# Shaping a minibinder against adenovirus E1B small T-antigen

The target is the E1B protein, small T-antigen, of murine adenovirus A serotype 1: MLPVYPFLAPVFDTFESTRALFLEATLSLQEPWWFRLLSFFRSPRYTGLADVVRAIACEREADFTAITPSSLIEDIAEGRFVMLVGLMEYLRFDTAGQGIVSFAFLSYLIDRVTKQSPLAHFTVVEVVSLVVWRTVKLSRRRERRWVSQLSTLAEEDEDEEGTTLTTEAEQESSA

The starting design is a 93-residue minibinder: SGAMRRLRARLRADMDATLREDAAQARGNPSLTEQMLAEWLYFLEVKRGIAERFYGAMEYGERRGNDASVLWLARHFIGFHKVVQALSAERLQ

Backbone model:
Amino acid sequence: MLPVYPFLAPVFDTFESTRALFLEATLSLQEPWWFRLLSFFRSPRYTGLADVVRAIACEREADFTAITPSSLIEDIAEGRFVMLVGLMEYLRFDTAGQGIVSFAFLSYLIDRVTKQSPLAHFTVVEVVSLVVWRTVKLSRRRERRWVSQLSTLAEEDEDEEGTTLTTEAEQESSA
Amino acid sequence: SGAMRRLRARLRADMDATLREDAAQARGNPSLTEQMLAEWLYFLEVKRGIAERFYGAMEYGERRGNDASVLWLARHFIGFHKVVQALSAERLQ
């Protein structure tokens, strides 16, 4: 039995674990040559969490489509990522629920791009994973420093002898 | 083809220059703690690893004489490089 929060937190430990989740949630095995390119991937797979992400992306497909301009999909398919990166600044990862919904939306976008241009899967997964991982890492670091500076007793990394918690230097503003 | 090999080499040189400049700016920034600097340098190594995957894919296309695929990858790599530059413009705060 896996608790939701501990199960989600390891996804962001490294770039590779973040990338593995997107690959498992979106990867099509129908194109052998790009699969060989992905064989350099070394991170473990996240089958159960990837299934949840896929289920939400399917369930919410109509809502995600309604808020996604086709010009965004065309830009990504052609290697123009500026609008994608801008959109990702609005995604939230502060709770497990926000994180899962954000992963589901991004998985939906990757799938839409991949249907239009299967070769683009390779590049969009790298860009999305990099931006998500950096965003979460900066948020978690700033939160840890902020809380640590404020209190010796109200800690998340625990412990109660008046010791700890995350600081504000880890919570980046959007850039 | 030799043209495609030269294109990949140019893209690598441009990316290497960007990452070197970012590393130098981070090392010269007195506001960064030792831990923050280490995390920034690791982030640059992640970007370098992604770039190496692009170069490997381009090299595979070059070996097979598939110039269209190499040019397609190069266009997407240029887009990725712009993302790297945008992320480099962010400041640790």
């Amino acid at each position: 039995m896996l608790p939701v929060y501990p199960f989600l937190a390891p996804v962001f430990d490294t770039f590779e674990s973040t990338r593995a989740l997107f690959l498992e949630a979106t990867l099509s095995l129908q194109e052998p040559w790009w699969f060989r390119l992905l064989s350099f991937f070394r991170s473990p797979r996240y089958t159960g969490l990837a299934d949840v992400v896929r289920a939400i992306a399917c369930e919410r497909e109509a809502d995600f489509t309604a808020i996604t301009p086709s010009s965004l999909i065309e830009d990504i398919a052609e290697g123009r990522f500026v609008m994608l990166v801008g959109l990702m600044e609005y995604l939230r990862f502060d709770t497990a629920g926000q994180g899962i919904v954000s992963f589901a939306f991004l998985s939906y976008l990757i799938d839409r791009v991949t249907k239009q241009s299967p070769l683009a899967h390779f590049t969009v997964v790298e860009v999305v994973s990099l931006v998500v991982w950096r965003t979460v890492k900066l948020s978690r670091r700033r939160e840890r420093r902020w809380v640590s500076q404020l209190s010796t007793l109200a800690e998340e990394d625990e412990d109660e002898e008046g010791t700890t918690l995350t600081t504000e230097a880890e919570q980046e503003s959007s850039a | 083809s030799g043209a495609m090999r030269r294109l990949r080499a140019r893209l690598r040189a441009d990316m290497d220059a960007t990452l070197r400049e970012d590393a130098a700016q981070a090392r010269g920034n007195p506001s960064l703690t030792e831990q923050m600097l280490a995390e920034w340098l690791y982030f640059l190594e992640v970007k370098r690893g992604i770039a190496e995957r692009f170069y490997g894919a381009m090299e595979y296309g070059e070996r097979r004489g598939n110039d269209a695929s190499v040019l397609w990858l190069a266009r997407h790599f240029i887009g990725f490089h712009k993302v790297v530059q945008a992320l480099s413009a962010e400041r640790l705060q």

The site is mostly helical. Target residues Phe15, Leu119, Phe122, Leu130 and Trp133 form a hydrophobic surface, bordered by Glu78 on one side and by Arg141, Arg144 and Arg145 at one end. The binder lays its helices 2 and 3 across it. All structures and binding effects described here are computed, not measured in a laboratory.

## Helix 2 and the end of helix 3

The first mutant has tryptophan in place of Met36, a helix 2 residue with no stable contact to the target. The predicted effect on affinity is probably detrimental, so methionine stays. The indole lies against target Leu138, Arg141 and Arg145, but a bulky, uncharged ring may suit this basic patch poorly.

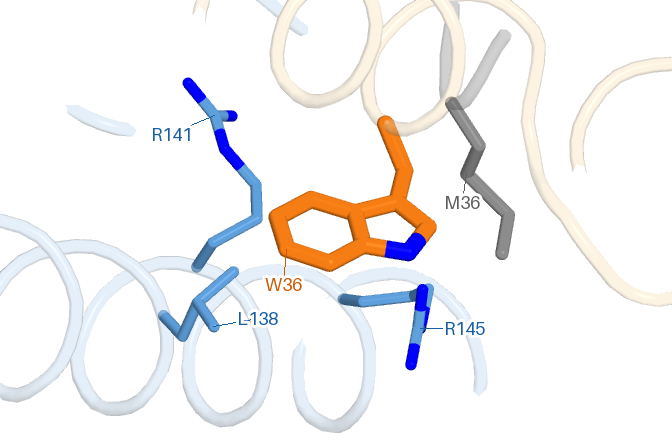
Tryptophan (orange) in place of binder Met36 (gray), with target Leu138, Arg141 and Arg145 (blue). Only one of the repeated predictions is pictured each time, with dashes for its possible hydrogen bonds; a bond that most other predictions lack is treated as absent in the text.

Next comes lysine in place of Phe54, which rests on target Phe122 and Thr123 from helix 2. This mutant is predicted to underperform the running best by a wide margin. It cannot be placed reliably on the target, so its contacts are unknown, though burying a charge in a largely nonpolar spot is a plausible cost.

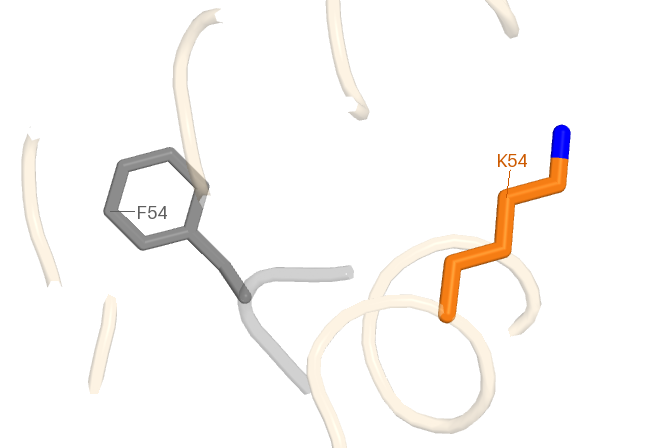
Lysine in place of binder Phe54, with the earlier binder superimposed on the new pose.

At the end of helix 3, methionine goes in place of Glu90, which only grazes target Arg134. Judged against the running best, the modelled hold is neither firmer nor looser, and like every mutation that ties, this one is dropped. Met90 makes a backbone hydrogen bond with target Arg134 while binder Val46 leaves target Trp133, apparently for no net gain.

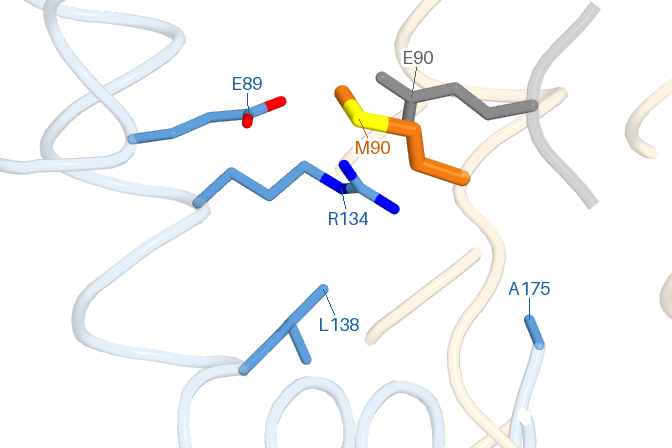
Methionine in place of binder Glu90, with target Glu89, Arg134, Leu138 and Ala175.

Lysine in place of Glu90 reverses the charge at that same glancing contact. No effect on affinity is expected. The lysine finds no lasting partner on the target. With acidic, neutral and basic side chains faring alike, this position seems to contribute little.

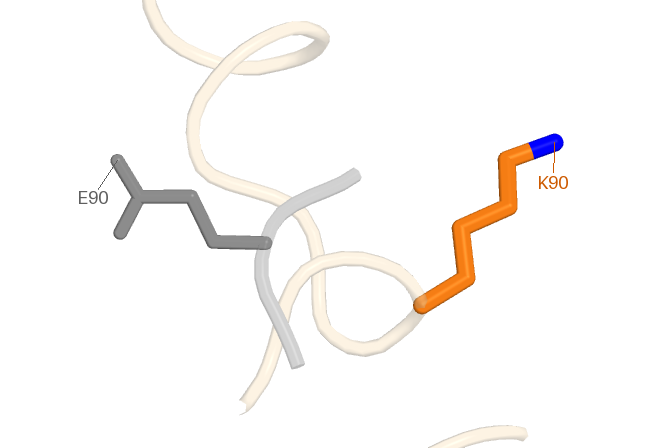
Lysine in place of binder Glu90, with the earlier binder overlaid on the new pose.

Methionine in place of Phe54 removes the ring that meets target Phe122 and Thr123. This mutant about matches the running best in predicted binding. Methionine touches both residues too, which suggests, together with the lysine result, that nonpolar character matters more here than aromaticity.

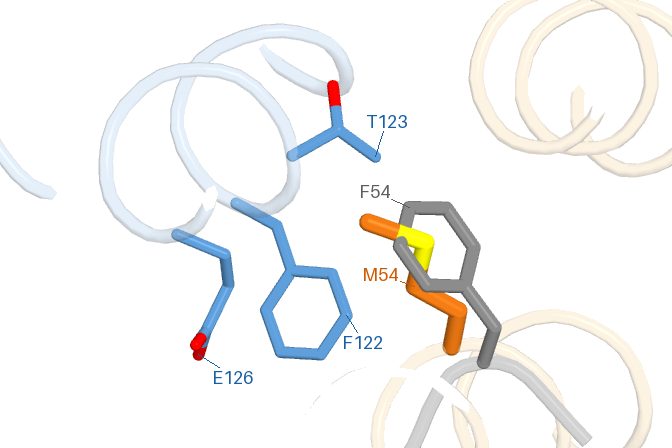
Methionine in place of binder Phe54, with target Phe122, Thr123 and Glu126.

## The charged borders

On helix 3, phenylalanine goes in place of Arg75, which forms a salt bridge with target Glu78 and hydrogen bonds to its backbone. The computed hold is far looser than that of the running best, and no dependable bound arrangement emerges. A phenyl ring can supply neither interaction, so the mutation probably removes a polar anchor.

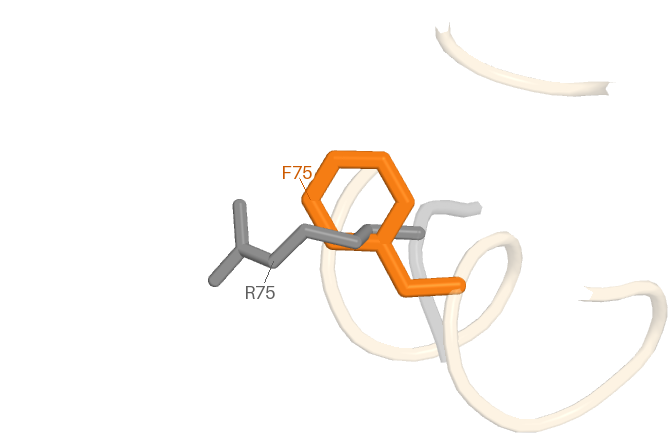
Phenylalanine in place of binder Arg75, with the earlier binder superimposed on the new pose.

Glutamate in place of Met36 puts a negative charge where methionine has no steady partner. The predicted effect on affinity is beneficial, and this mutant becomes the running best. Glu36 forms salt bridges with target Arg141 and Arg145, while binder Glu39 shifts its bridge from target Arg141 to Arg144. Tryptophan reaches the same patch without helping, so complementary charge is the likely reason.

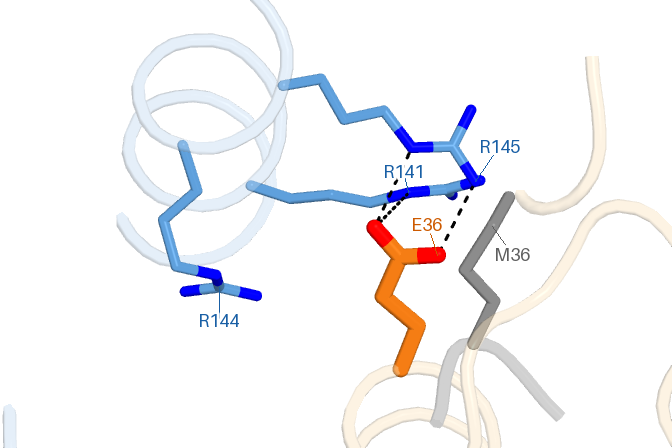
Glutamate in place of binder Met36, with target Arg141, Arg144 and Arg145.

In the nearby binder loop, tyrosine goes in place of Leu32, which just brushes target Arg141 and Arg145. The mutant is predicted to bind about as well as the running best. Tyrosine settles against target Arg141, but extra packing at this edge appears to be worth little.

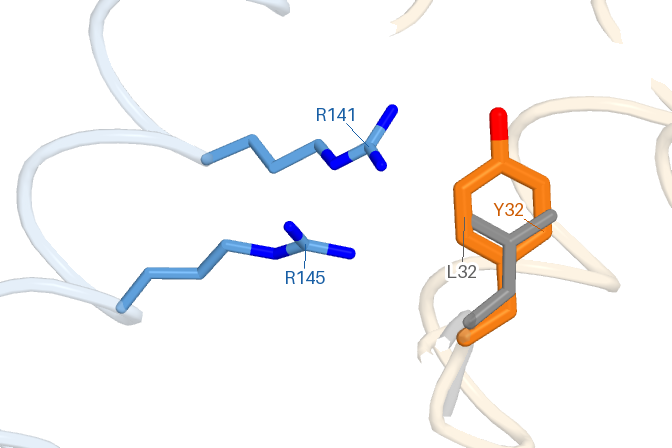
Tyrosine in place of binder Leu32, with target Arg141 and Arg145.

## In and around the hydrophobic surface

Phenylalanine in place of Trp72 shrinks a helix 3 ring that covers target Leu119 and Ala120. Judged against the running best, the modelled hold is slightly firmer, and the mutation is carried forward with Glu36. Phe72 keeps both contacts, while binder Leu73, His76 and Phe80 gain packing against target Phe122, Ala77 and Val127, respectively. The smaller ring may let the helix seat more closely.

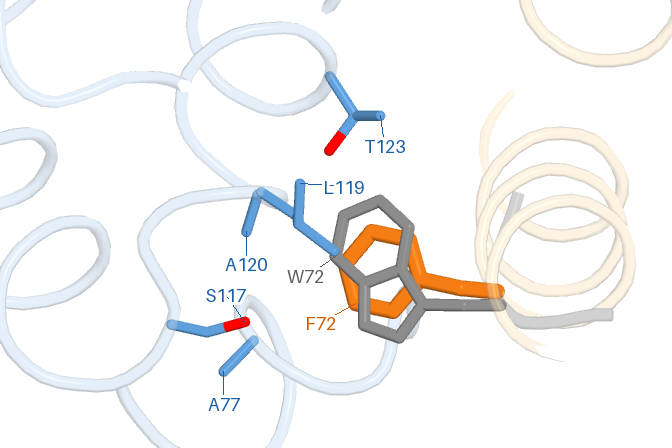
Phenylalanine in place of binder Trp72, with target Ala77, Ser117, Leu119, Ala120 and Thr123.

On helix 2, asparagine goes in place of Arg53, which leans on target Phe122 and pairs with Glu126, but also lies near the target's like-charged Arg19. No change in affinity is expected. Asn53 retains only the Phe122 contact, and relief from repulsion may offset the lost salt bridge.

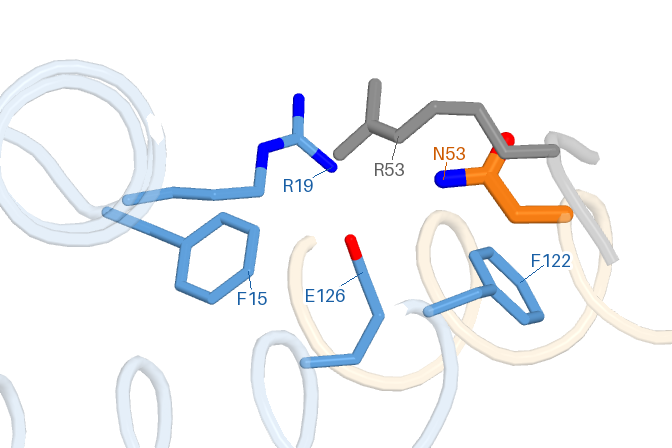
Asparagine in place of binder Arg53, with target Phe15, Arg19, Phe122 and Glu126.

Phenylalanine in place of Arg53 likewise removes the charge beside target Arg19 and Glu126. This mutant falls far short of the running best in predicted binding. The ring lies against target Leu38 and Phe41 instead, and binder Val46, Ile50 and Leu73 lose their respective contacts with target Trp133, Leu130 and Phe122. Since asparagine gives up the salt bridge harmlessly, disturbed packing is the likelier cause.

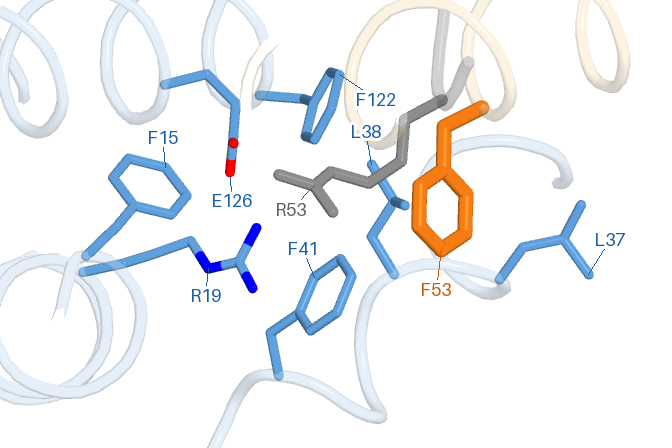
Phenylalanine in place of binder Arg53, with target residues including Leu38, Phe41, Phe122 and Glu126.

Tyrosine in place of Phe43 adds a hydroxyl to a helix 2 ring lodged among target Leu130, Trp133 and Arg134. The computed hold is neither firmer nor looser than that of the running best. Tyr43 keeps Trp133 and trades the other partners for target Lys137, seemingly an even exchange.

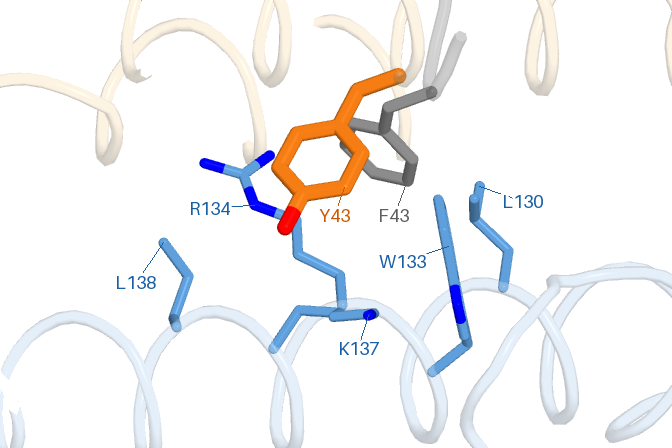
Tyrosine in place of binder Phe43, with target Leu130, Trp133, Arg134, Lys137 and Leu138.

On helix 3, arginine goes in place of His76. The histidine nestles among target Ala77, Glu78, Gly79, Ala120 and Thr123, hydrogen bonding to Thr123 and to the backbone of Ala77 and Gly79. The predicted effect on affinity is detrimental. Arginine gains a salt bridge with target Glu78 but loses the bonds to Gly79 and Thr123 and some of the packing. A new charge pair apparently cannot replace the compact ring's fit.

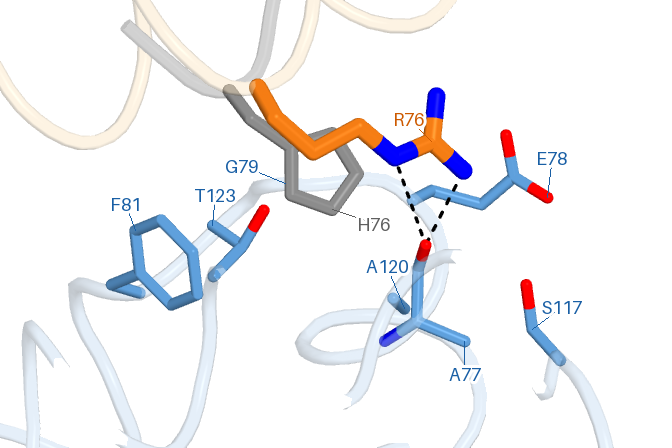
Arginine in place of binder His76, with target residues including Ala77, Glu78, Gly79 and Thr123.

## Along the target helix bearing Trp133 and Arg134

Tyrosine in place of Leu87 enlarges a helix 3 side chain that touches target Leu130 and Arg134. This mutant roughly equals the running best in modelled binding. Tyr87 preserves the packing and a backbone hydrogen bond with Arg134, and swaps target Leu130 for Val85 and Val131. Binder Phe43 meanwhile loses target Leu130 and Arg134, so gains and losses may cancel.

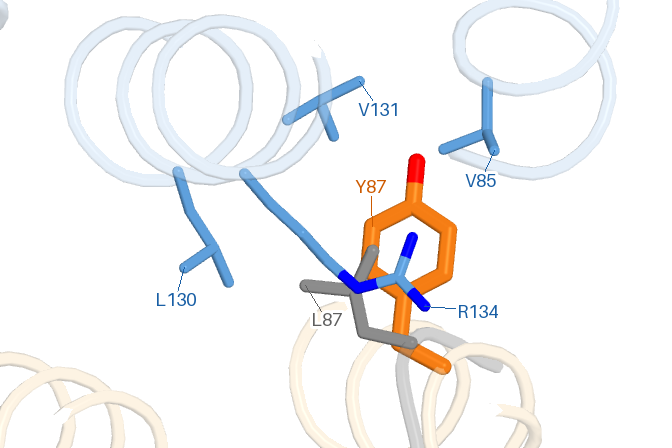
Tyrosine in place of binder Leu87, with target Val85, Leu130, Val131 and Arg134.

On helix 2, asparagine goes in place of Trp40, which in the running best only skims target Arg134 and Arg141. The predicted hold is firmer, and Asn40 joins Glu36 and Phe72 in the running best. It hydrogen bonds to target Arg141, while binder Phe43 gives up target Leu130 for Lys137 and Leu138. A small polar group probably suits this charged surface better than an underused indole.

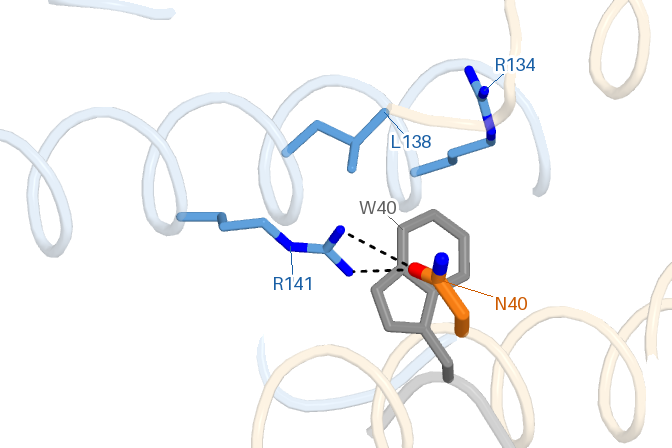
Asparagine in place of binder Trp40, with target Arg134, Leu138 and Arg141.

Alanine in place of Val46 trims a helix 2 side chain that meets target Phe15 and Trp133. No effect on affinity is expected, and valine stays. Alanine still reaches both rings, so the extra methyl groups seem dispensable.

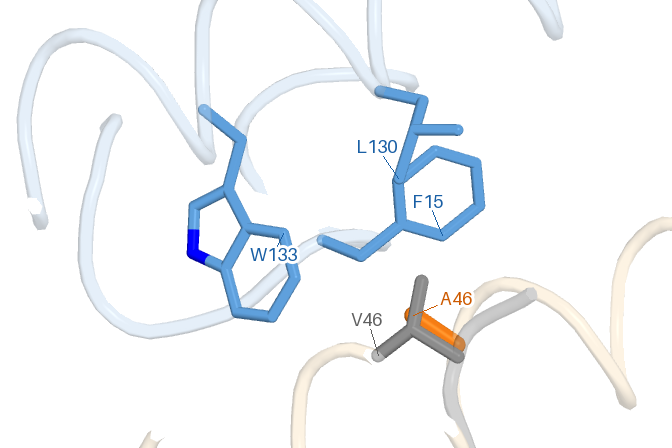
Alanine in place of binder Val46, with target Phe15, Leu130 and Trp133.

## The whole interface

The best design overall has glutamate in place of Met36, asparagine in place of Trp40 and phenylalanine in place of Trp72. It is predicted to bind far better than the starting design, and its interface is modelled with confidence.

Its sequence is: SGAMRRLRARLRADMDATLREDAAQARGNPSLTEQELAENLYFLEVKRGIAERFYGAMEYGERRGNDASVLFLARHFIGFHKVVQALSAERLQ

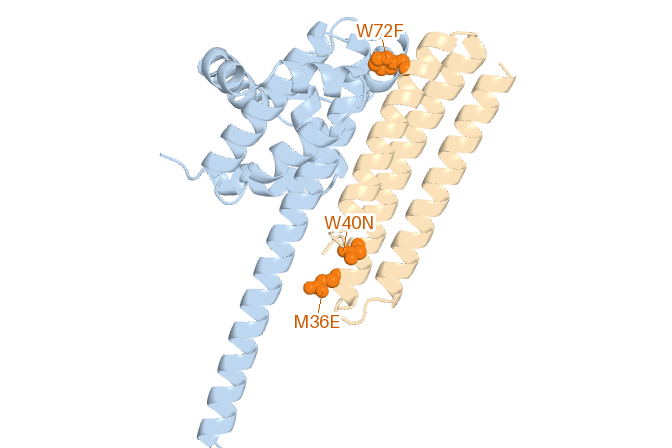
The final complex, with the target in pale blue, the binder in pale orange and the side chains of binder Glu36, Asn40 and Phe72 as orange spheres.

For this target, the predictions favor a nonpolar centre flanked by well-matched polar groups. In the centre, binder position 54 takes phenylalanine or methionine, and position 72 does slightly better with phenylalanine than with tryptophan. On one flank, binder Arg75 and His76 are worth keeping for their bonds to the target around Glu78. On the other, the target's arginines favor an acid at binder position 36 and a small hydrogen-bonding residue at 40, alongside Glu39.

Binder positions 32, 43, 46, 87 and 90 tolerate the mutations tried without gaining from them, and position 53 accepts arginine or asparagine. The predictions disfavor lysine at 54, phenylalanine at 53 or 75, arginine at 76, and tryptophan facing the basic patch at 40 and probably at 36.